The target is the X-box domain of 1-phosphatidylinositol phosphodiesterase (PI-PLC) from Bacillus thuringiensis.

Target sequence: NIPLARISIPGTHDSGTFKLQNPIKQVWGMTQEYDFRYQMDHGARIFDIRGRLTDDNTIVLHHGPLYLYVTLHEFINEAKQFLKDNPSETIIMSLKKEYEDMKGAEGSFSSTFEKNYFVDPIFLKTEGNIKLGDARGKIVLLKR

Starting antibody Fv, numbered sequentially along each chain: VH: QVQLQESGPGLVKPSQTLSLTCSFSGFSLDQEGSQLGWIRQPSGKGLEWLAYINYQDQASYNPSLKSRLTISKDTSKNQVSLKITSVTAADTAVYFCARKSTHHFKYWGQGTLVTVSS VL: DIQMTQSTSSLSASVGDRVTITCRASQRIRDYLAWYQQKPGKAVKLLIYYGTILRSGVPSRFSGSGSGTDYTLTISSLQQEDFATYFCQQGTRGSSTFGQGTKLEIK

Backbone model:
Amino acid sequence: NIPLARISIPGTHDSGTFKLQNPIKQVWGMTQEYDFRYQMDHGARIFDIRGRLTDDNTIVLHHGPLYLYVTLHEFINEAKQFLKDNPSETIIMSLKKEYEDMKGAEGSFSSTFEKNYFVDPIFLKTEGNIKLGDARGKIVLLKR
Amino acid sequence: QVQLQESGPGLVKPSQTLSLTCSFSGFSLDQEGSQLGWIRQPSGKGLEWLAYINYQDQASYNPSLKSRLTISKDTSKNQVSLKITSVTAADTAVYFCARKSTHHFKYWGQGTLVTVSS
Amino acid sequence: DIQMTQSTSSLSASVGDRVTITCRASQRIRDYLAWYQQKPGKAVKLLIYYGTILRSGVPSRFSGSGSGTDYTLTISSLQQEDFATYFCQQGTRGSSTFGQGTKLEIK
């Protein structure tokens, strides 16, 4: 196996600027023509996910104060279906808290992600140097 | 703790305007993603959403009833009000106040029965 | 507007049974689906949101599944307190349509 860090990927150390040659697109509300599966089918493999903790123990996607009307649950489910159909592929998810917690939220963004999302076996649990073979069929988290 | 309490007239005559008030506590309508709204249920029937309003006074109305509905809020009193004009017997129902998070109703009041009868 | 259909209006079952209630949307709703329980004289109670996420304090015998247009609520081992009416609801932006309800009755 070749370590994932040795694969030539254009980018930086800041996860907000880490990008592949394939396009990375933010989703704009309900009026966008693209969805996550469409983007994955057309070559996107790194997704810049910016989220907000809600008052119901979930994370929803934001651009600053603007709710994009897309949930983290939706992104993960689309990635799971793509990886089921394409088991040799890898999805890289760069995750960052984007906006202040909704009033009434319990816990933290980080603890909610770990408890309610990262428990899914689709996420690669290996820490340290990640090899391409270990990442196939998995979502690789770049936590920022 | 979130609490929602409906109050209404109990009995309304046909053609009159039905006015409902929801008093709430334990949360604020001061940020994107939080809304307060009204849902009704005629006896033995399903739930029908009516309207909800956000912190910027932007309202959403059920299209089938929109011409008869007005929702408003008074943040100084922590109240949201609903008016339904030109009521008929079909408007007889239990009326619920509910807090809508982004996509669902997490907190509900106990409901208040309104009967439209001559 | 998006119509939500619960094809079974009433279902009879016994304590201990596995019960499945279905809900179909007239178009894709992106898993913005919730399930509610209503008992006579009681406030409506949220059970499940985003199709599959169990609300804190709801017993683990309740589960949700499905995607796209077809969603299912399952009670794995029915208890006496579960006899109630169950509603699905879609929550896409600007709309909050409920299914007609499925009344779960003791056999």

Every structure here is a prediction, and every verdict on binding is computed from those structures rather than measured.

What does light Y50N do to the starting design, our first template? This CDR-L2 tyrosine rests against target T58 and T71. With asparagine, the design ranks worse. It cannot be placed reliably on the target, so its contacts are unknown, but a small polar side chain may cover this patch less well than a large, mostly nonpolar one.

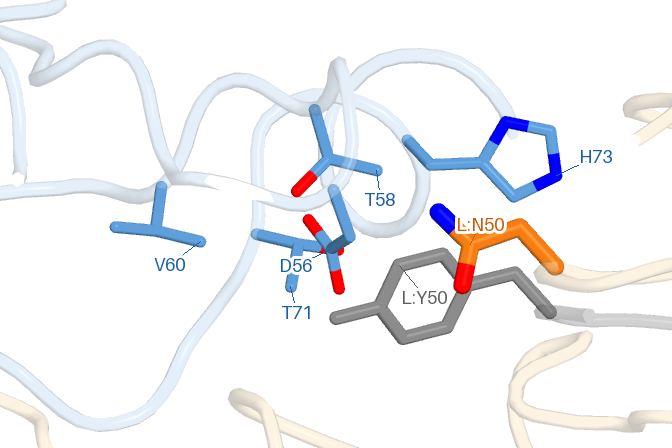
Light Y50N near target T58 and T71, with the old side chain in gray, the new one in orange and target residues in blue. In every panel, a dashed line is a polar contact in that particular model; the description keeps to bonds found in a majority of the models.

How does heavy Q31Y fare? The CDR-H1 glutamine hydrogen-bonds to target R52 and the backbone of K103, and lies against M102 and K103. The variant is probably a poorer predicted binder, and is set aside. No dependable pose emerges, though a rigid ring might struggle to reproduce the amide's hydrogen bonds.

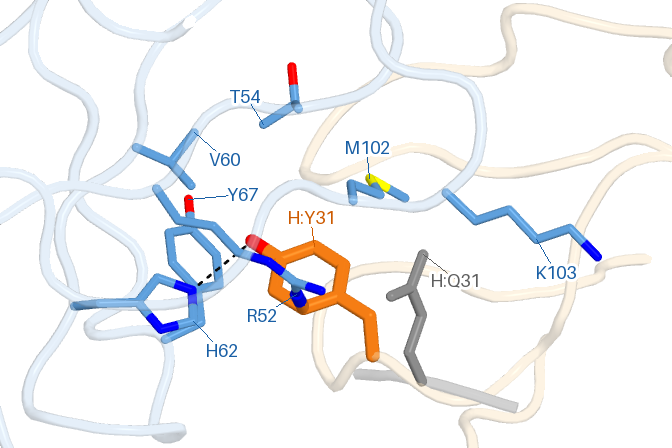
Heavy Q31Y with target R52, M102 and K103.

What happens with heavy H103E, in CDR-H3? The histidine forms a hydrogen bond with target Y67. Predicted binding is reduced. The modelled complex is too uncertain to show why, but a charged carboxylate may be a poor stand-in for a largely neutral ring.

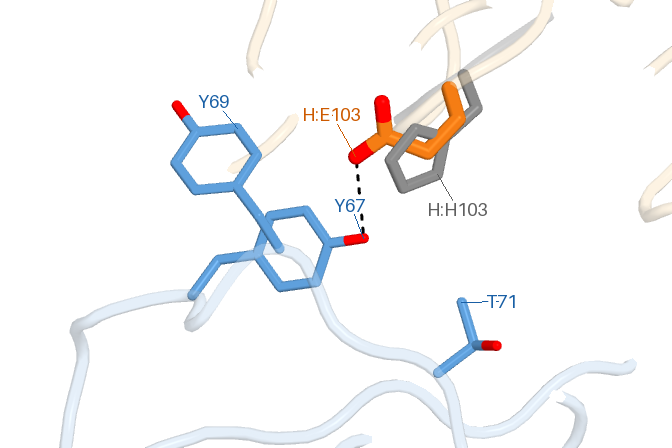
Heavy H103E beside target Y67, Y69 and T71.

And heavy K106H, further along that loop? The lysine hydrogen-bonds to the backbone of target D55 and lies along D56. Histidine underperforms in silico and yields no trustworthy pose. Lysine's reach and positive charge plausibly suit these neighboring aspartates better.

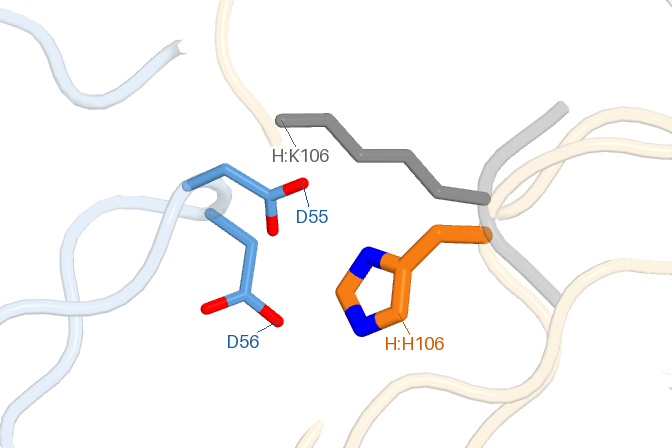
Heavy K106H next to target D55 and D56.

Where does light Y32I land? This CDR-L1 tyrosine touches target T71 and hydrogen-bonds to E74. The variant scores slightly below the template, which is still the starting design. Its placement is uncertain, but isoleucine has no hydroxyl to offer the glutamate, which could account for the small loss.

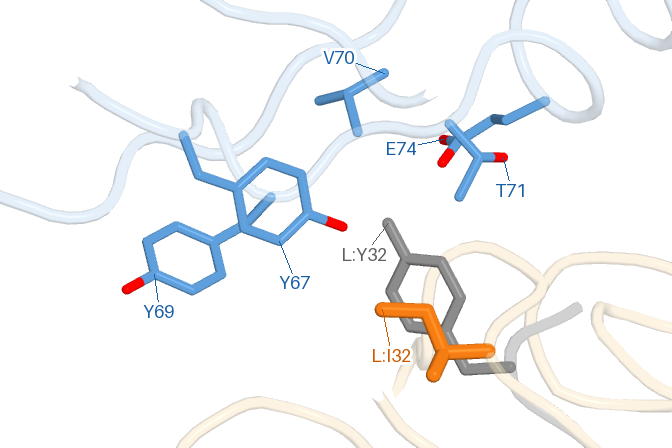
Light Y32I with target T71 and E74.

What comes of adding a side chain with heavy G33V? The CDR-H1 glycine only grazes target M102. Predicted binding is improved, and this design becomes the template. Valine packs against target Y67 and M102, suggesting that it fills a nonpolar space glycine leaves open.

The antibody also shifts. Heavy Q56 gains a hydrogen bond to target Y69, while heavy T102 and H103 meet target T71 and E74, respectively. Heavy Q31 gives up its packing on target M102 and its bond to the K103 backbone, and heavy E32 loses its backbone bond to target R52. Some of the benefit may come from this rearrangement.

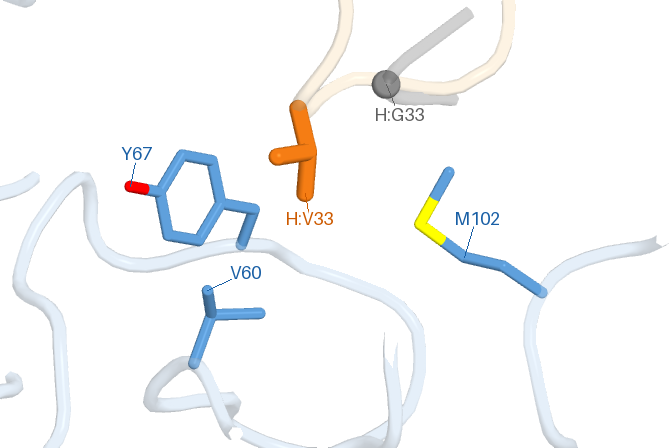
Heavy G33V among target V60, Y67 and M102.

How does the new template respond to heavy H103R? The histidine now leans on target E74. Arginine ranks worse. It does form a salt bridge with target E74, contact T71 and hydrogen-bond to the Y69 backbone, but the pose moves, parting heavy E32 from target Y67 and breaking the bond from heavy Q56 to target Y69. Accommodating the longer side chain may cost more than its contacts return.

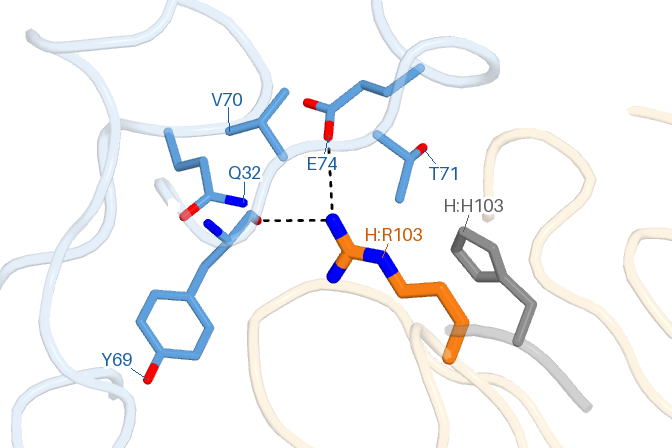
Heavy H103R with target Y69, T71 and E74.

What about heavy H103K, which replaces the same histidine against target E74? It scores below the template. Lysine keeps that contact and adds a salt bridge, while light R30 and Y32 lose interactions with target N77. Glutamate, arginine and lysine all fall short here, so the position seems to prefer a compact, mostly neutral ring to a flexible chain of either charge.

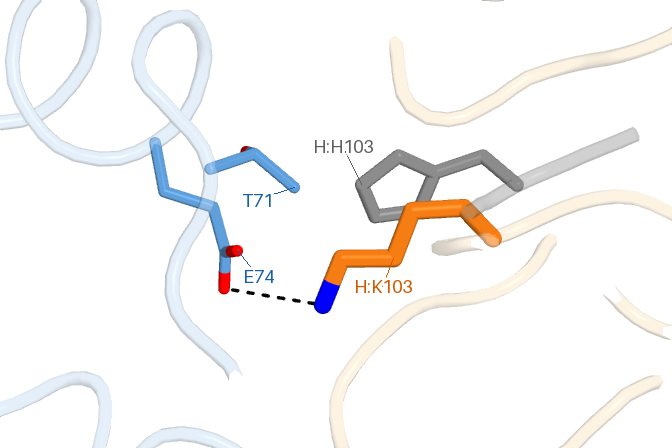
Heavy H103K beside target T71 and E74.

Does heavy Q58K make a difference? This CDR-H2 glutamine just brushes target Y69. Predicted binding is essentially unchanged, and the template stays. The lysine finds no lasting partner, as might be expected at the rim of an interface.

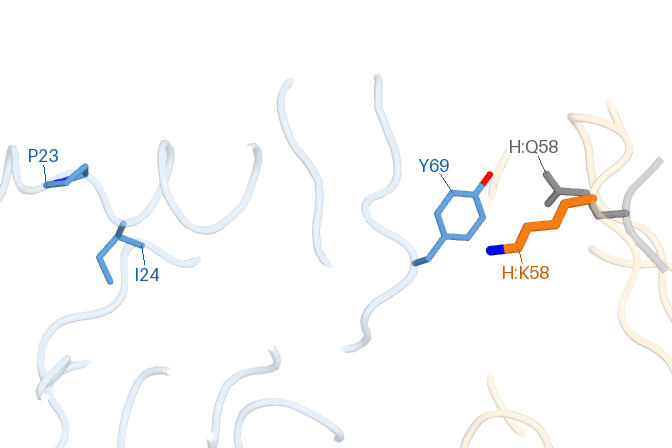
Heavy Q58K near target P23, I24 and Y69.

What is the effect of heavy T102N? The CDR-H3 threonine sits against target T71. The two designs rank about level, so threonine remains. Asparagine holds that contact and adds a hydrogen bond to target Y67, but the pose shifts, and light Y32 and Y49 stop packing on target E74 and D56, respectively. The gains and losses may simply cancel.

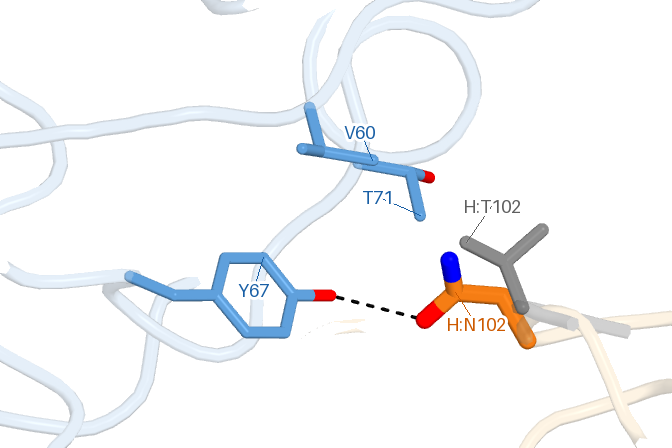
Heavy T102N with target V60, Y67 and T71.

What if a side chain is shortened by one carbon, as in heavy Q31N? In this template the glutamine makes only a glancing contact with target M102. The result is a poorer predicted binder. Asparagine settles against target Y67 in an altered pose, where heavy H103 leaves target E74 and heavy Q56 loses its bond to target Y69. With tyrosine probably unfavorable too, glutamine's particular length and shape may help seat the loop.

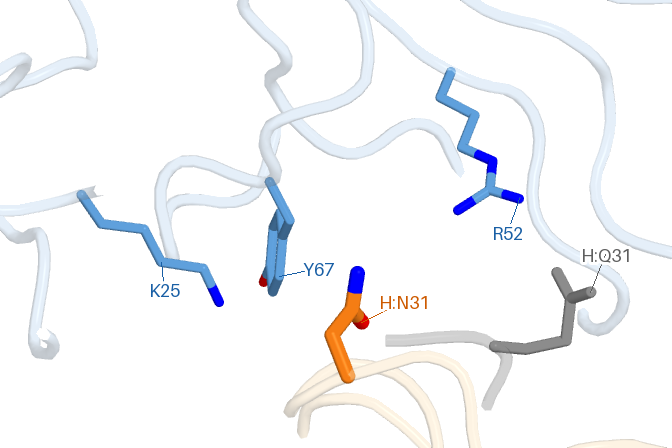
Heavy Q31N near target K25, R52 and Y67, with the old binder laid onto the new pose.

How does light R28H compare? This CDR-L1 arginine has no consistent contact with the target. The variant scores about even with the template and is not kept. Histidine is similarly unengaged, which likely explains the indifference despite some reshuffling elsewhere.

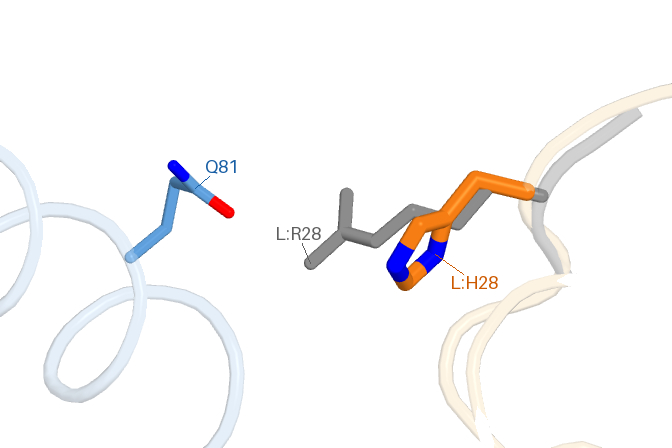
Light R28H and target Q81.

What does light R30Y bring? The arginine forms a salt bridge with target E78, lies against N77 and hydrogen-bonds to it through its own backbone. Tyrosine outperforms it in silico and joins heavy V33 in the template. Only the backbone bond to target N77 survives, so the contacts do not explain the gain.

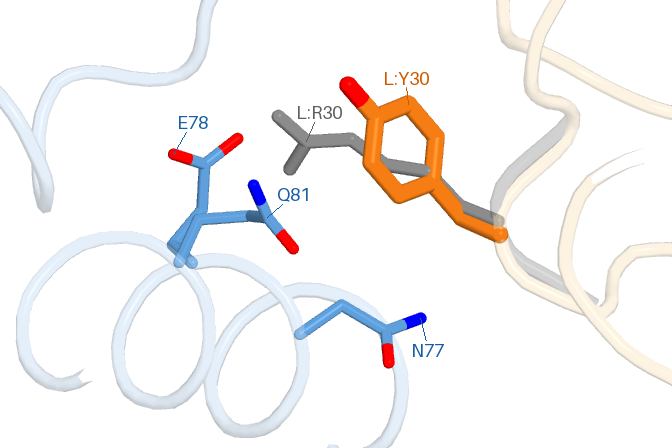
Light R30Y beside target N77, E78 and Q81.

What follows from heavy T102P, which replaces the threonine resting on target T71? This step gives a better predicted binder, and the proline is carried forward. It touches the same target residue, with no contact changes elsewhere. Proline restricts the backbone as neither threonine nor asparagine can, so it may hold CDR-H3 in a shape that fits.

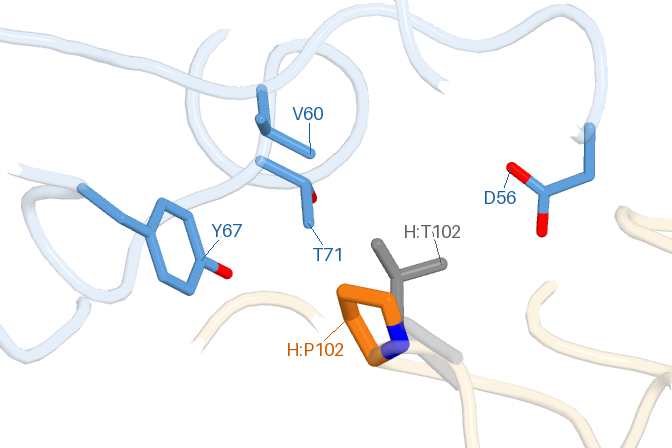
Heavy T102P among target D56, V60, Y67 and T71.

Does removing a side chain with light D31G matter? The aspartate hydrogen-bonds to target N77 in the starting design, but has no regular partner in the current template. Predicted binding holds about steady, and the substitution is dropped. Glycine makes no persistent contact either, suggesting that little depends on this side chain now.

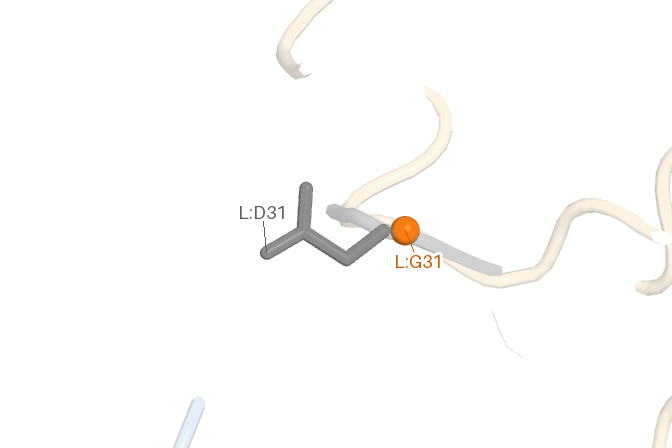
Light D31G, with no target residue close enough to be drawn.

What happens when light Y30R restores the original arginine? The tyrosine now touches target Q81, besides making its backbone bond to N77. The reversal ranks about the same, so tyrosine stays. Arginine packs on target N77 and recovers the E78 salt bridge, perhaps an even trade. Tyrosine's earlier advantage does not reappear with heavy P102 present, so it may depend on context.

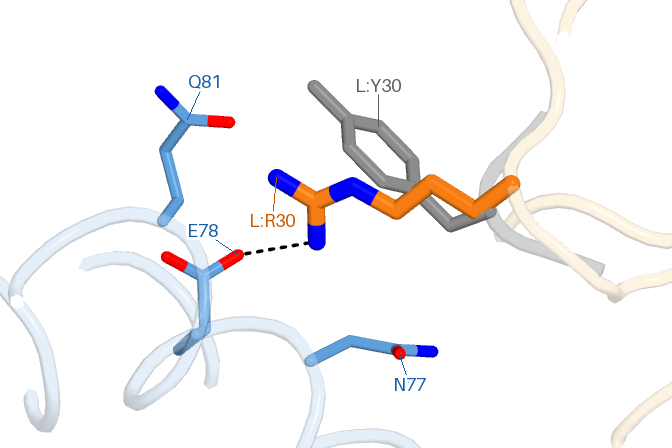
Light Y30R with target N77, E78 and Q81.

How does light Y50L turn out? In this template the tyrosine lies against target T58 and H73. Predicted binding is about unchanged, and leucine is not adopted. It keeps only the contact with target H73. Since asparagine does worse here, nonpolar bulk may matter more than the ring itself, although the two substitutions are made on different templates.

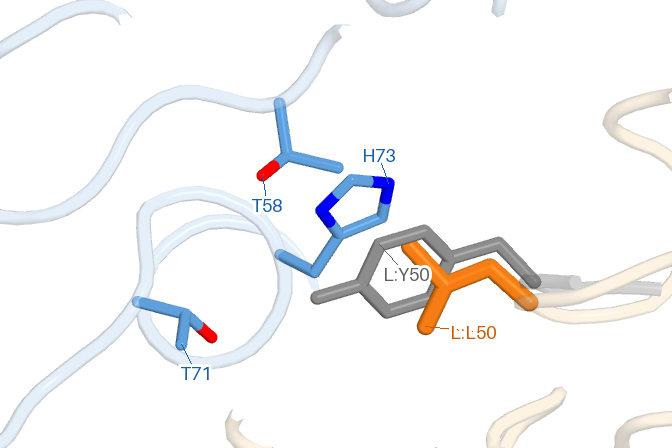
Light Y50L near target T58, T71 and H73.

The best design overall carries heavy G33V, heavy T102P and light R30Y. It ranks far better than the starting antibody, and its interface is predicted with moderate confidence.

Final sequence: VH: QVQLQESGPGLVKPSQTLSLTCSFSGFSLDQEVSQLGWIRQPSGKGLEWLAYINYQDQASYNPSLKSRLTISKDTSKNQVSLKITSVTAADTAVYFCARKSPHHFKYWGQGTLVTVSS VL: DIQMTQSTSSLSASVGDRVTITCRASQRIYDYLAWYQQKPGKAVKLLIYYGTILRSGVPSRFSGSGSGTDYTLTISSLQQEDFATYFCQQGTRGSSTFGQGTKLEIK

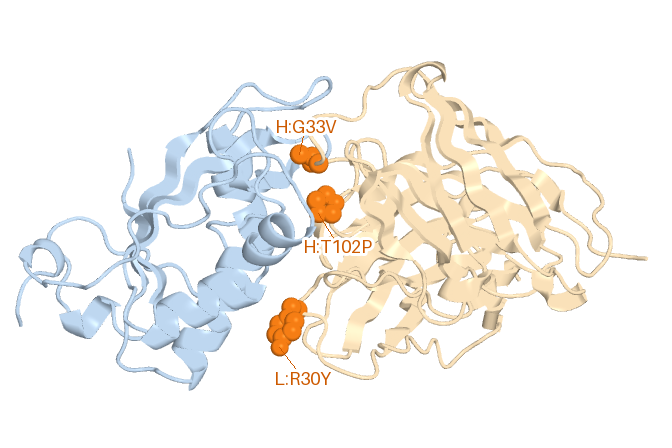
The whole final complex, with the target in pale blue, the binder in pale orange and side chains that differ from the start as orange spheres.

Against this target, the predictions favor compact nonpolar side chains on the patch formed by V60, Y67, T71 and M102. Valine at heavy 33 reaches target V60, Y67 and M102, while proline at heavy 102 sits on target T71. Next door, heavy 103 does best as histidine, against target T71 and E74.

The target's acidic D55 and D56 are met by positive charges and hydrogen-bond donors: heavy R99, S101, H104 and K106, along with light Y49. Of these only heavy K106 is varied, and lysine is preferred to histidine. In the light chain, the models favor a large hydrophobic residue at 50 and, slightly, tyrosine over isoleucine at 32, while either tyrosine or arginine serves at 30 in the final setting. Light R93, never varied, forms a salt bridge with target E74.

The predictions argue against charged replacements at heavy 103, even those that gain a salt bridge, against asparagine at light 50, and against exchanging heavy Q31 for asparagine or, probably, tyrosine. The substitutions at heavy 58, light 28 and light 31, which hardly engage the target, do little for predicted binding either way.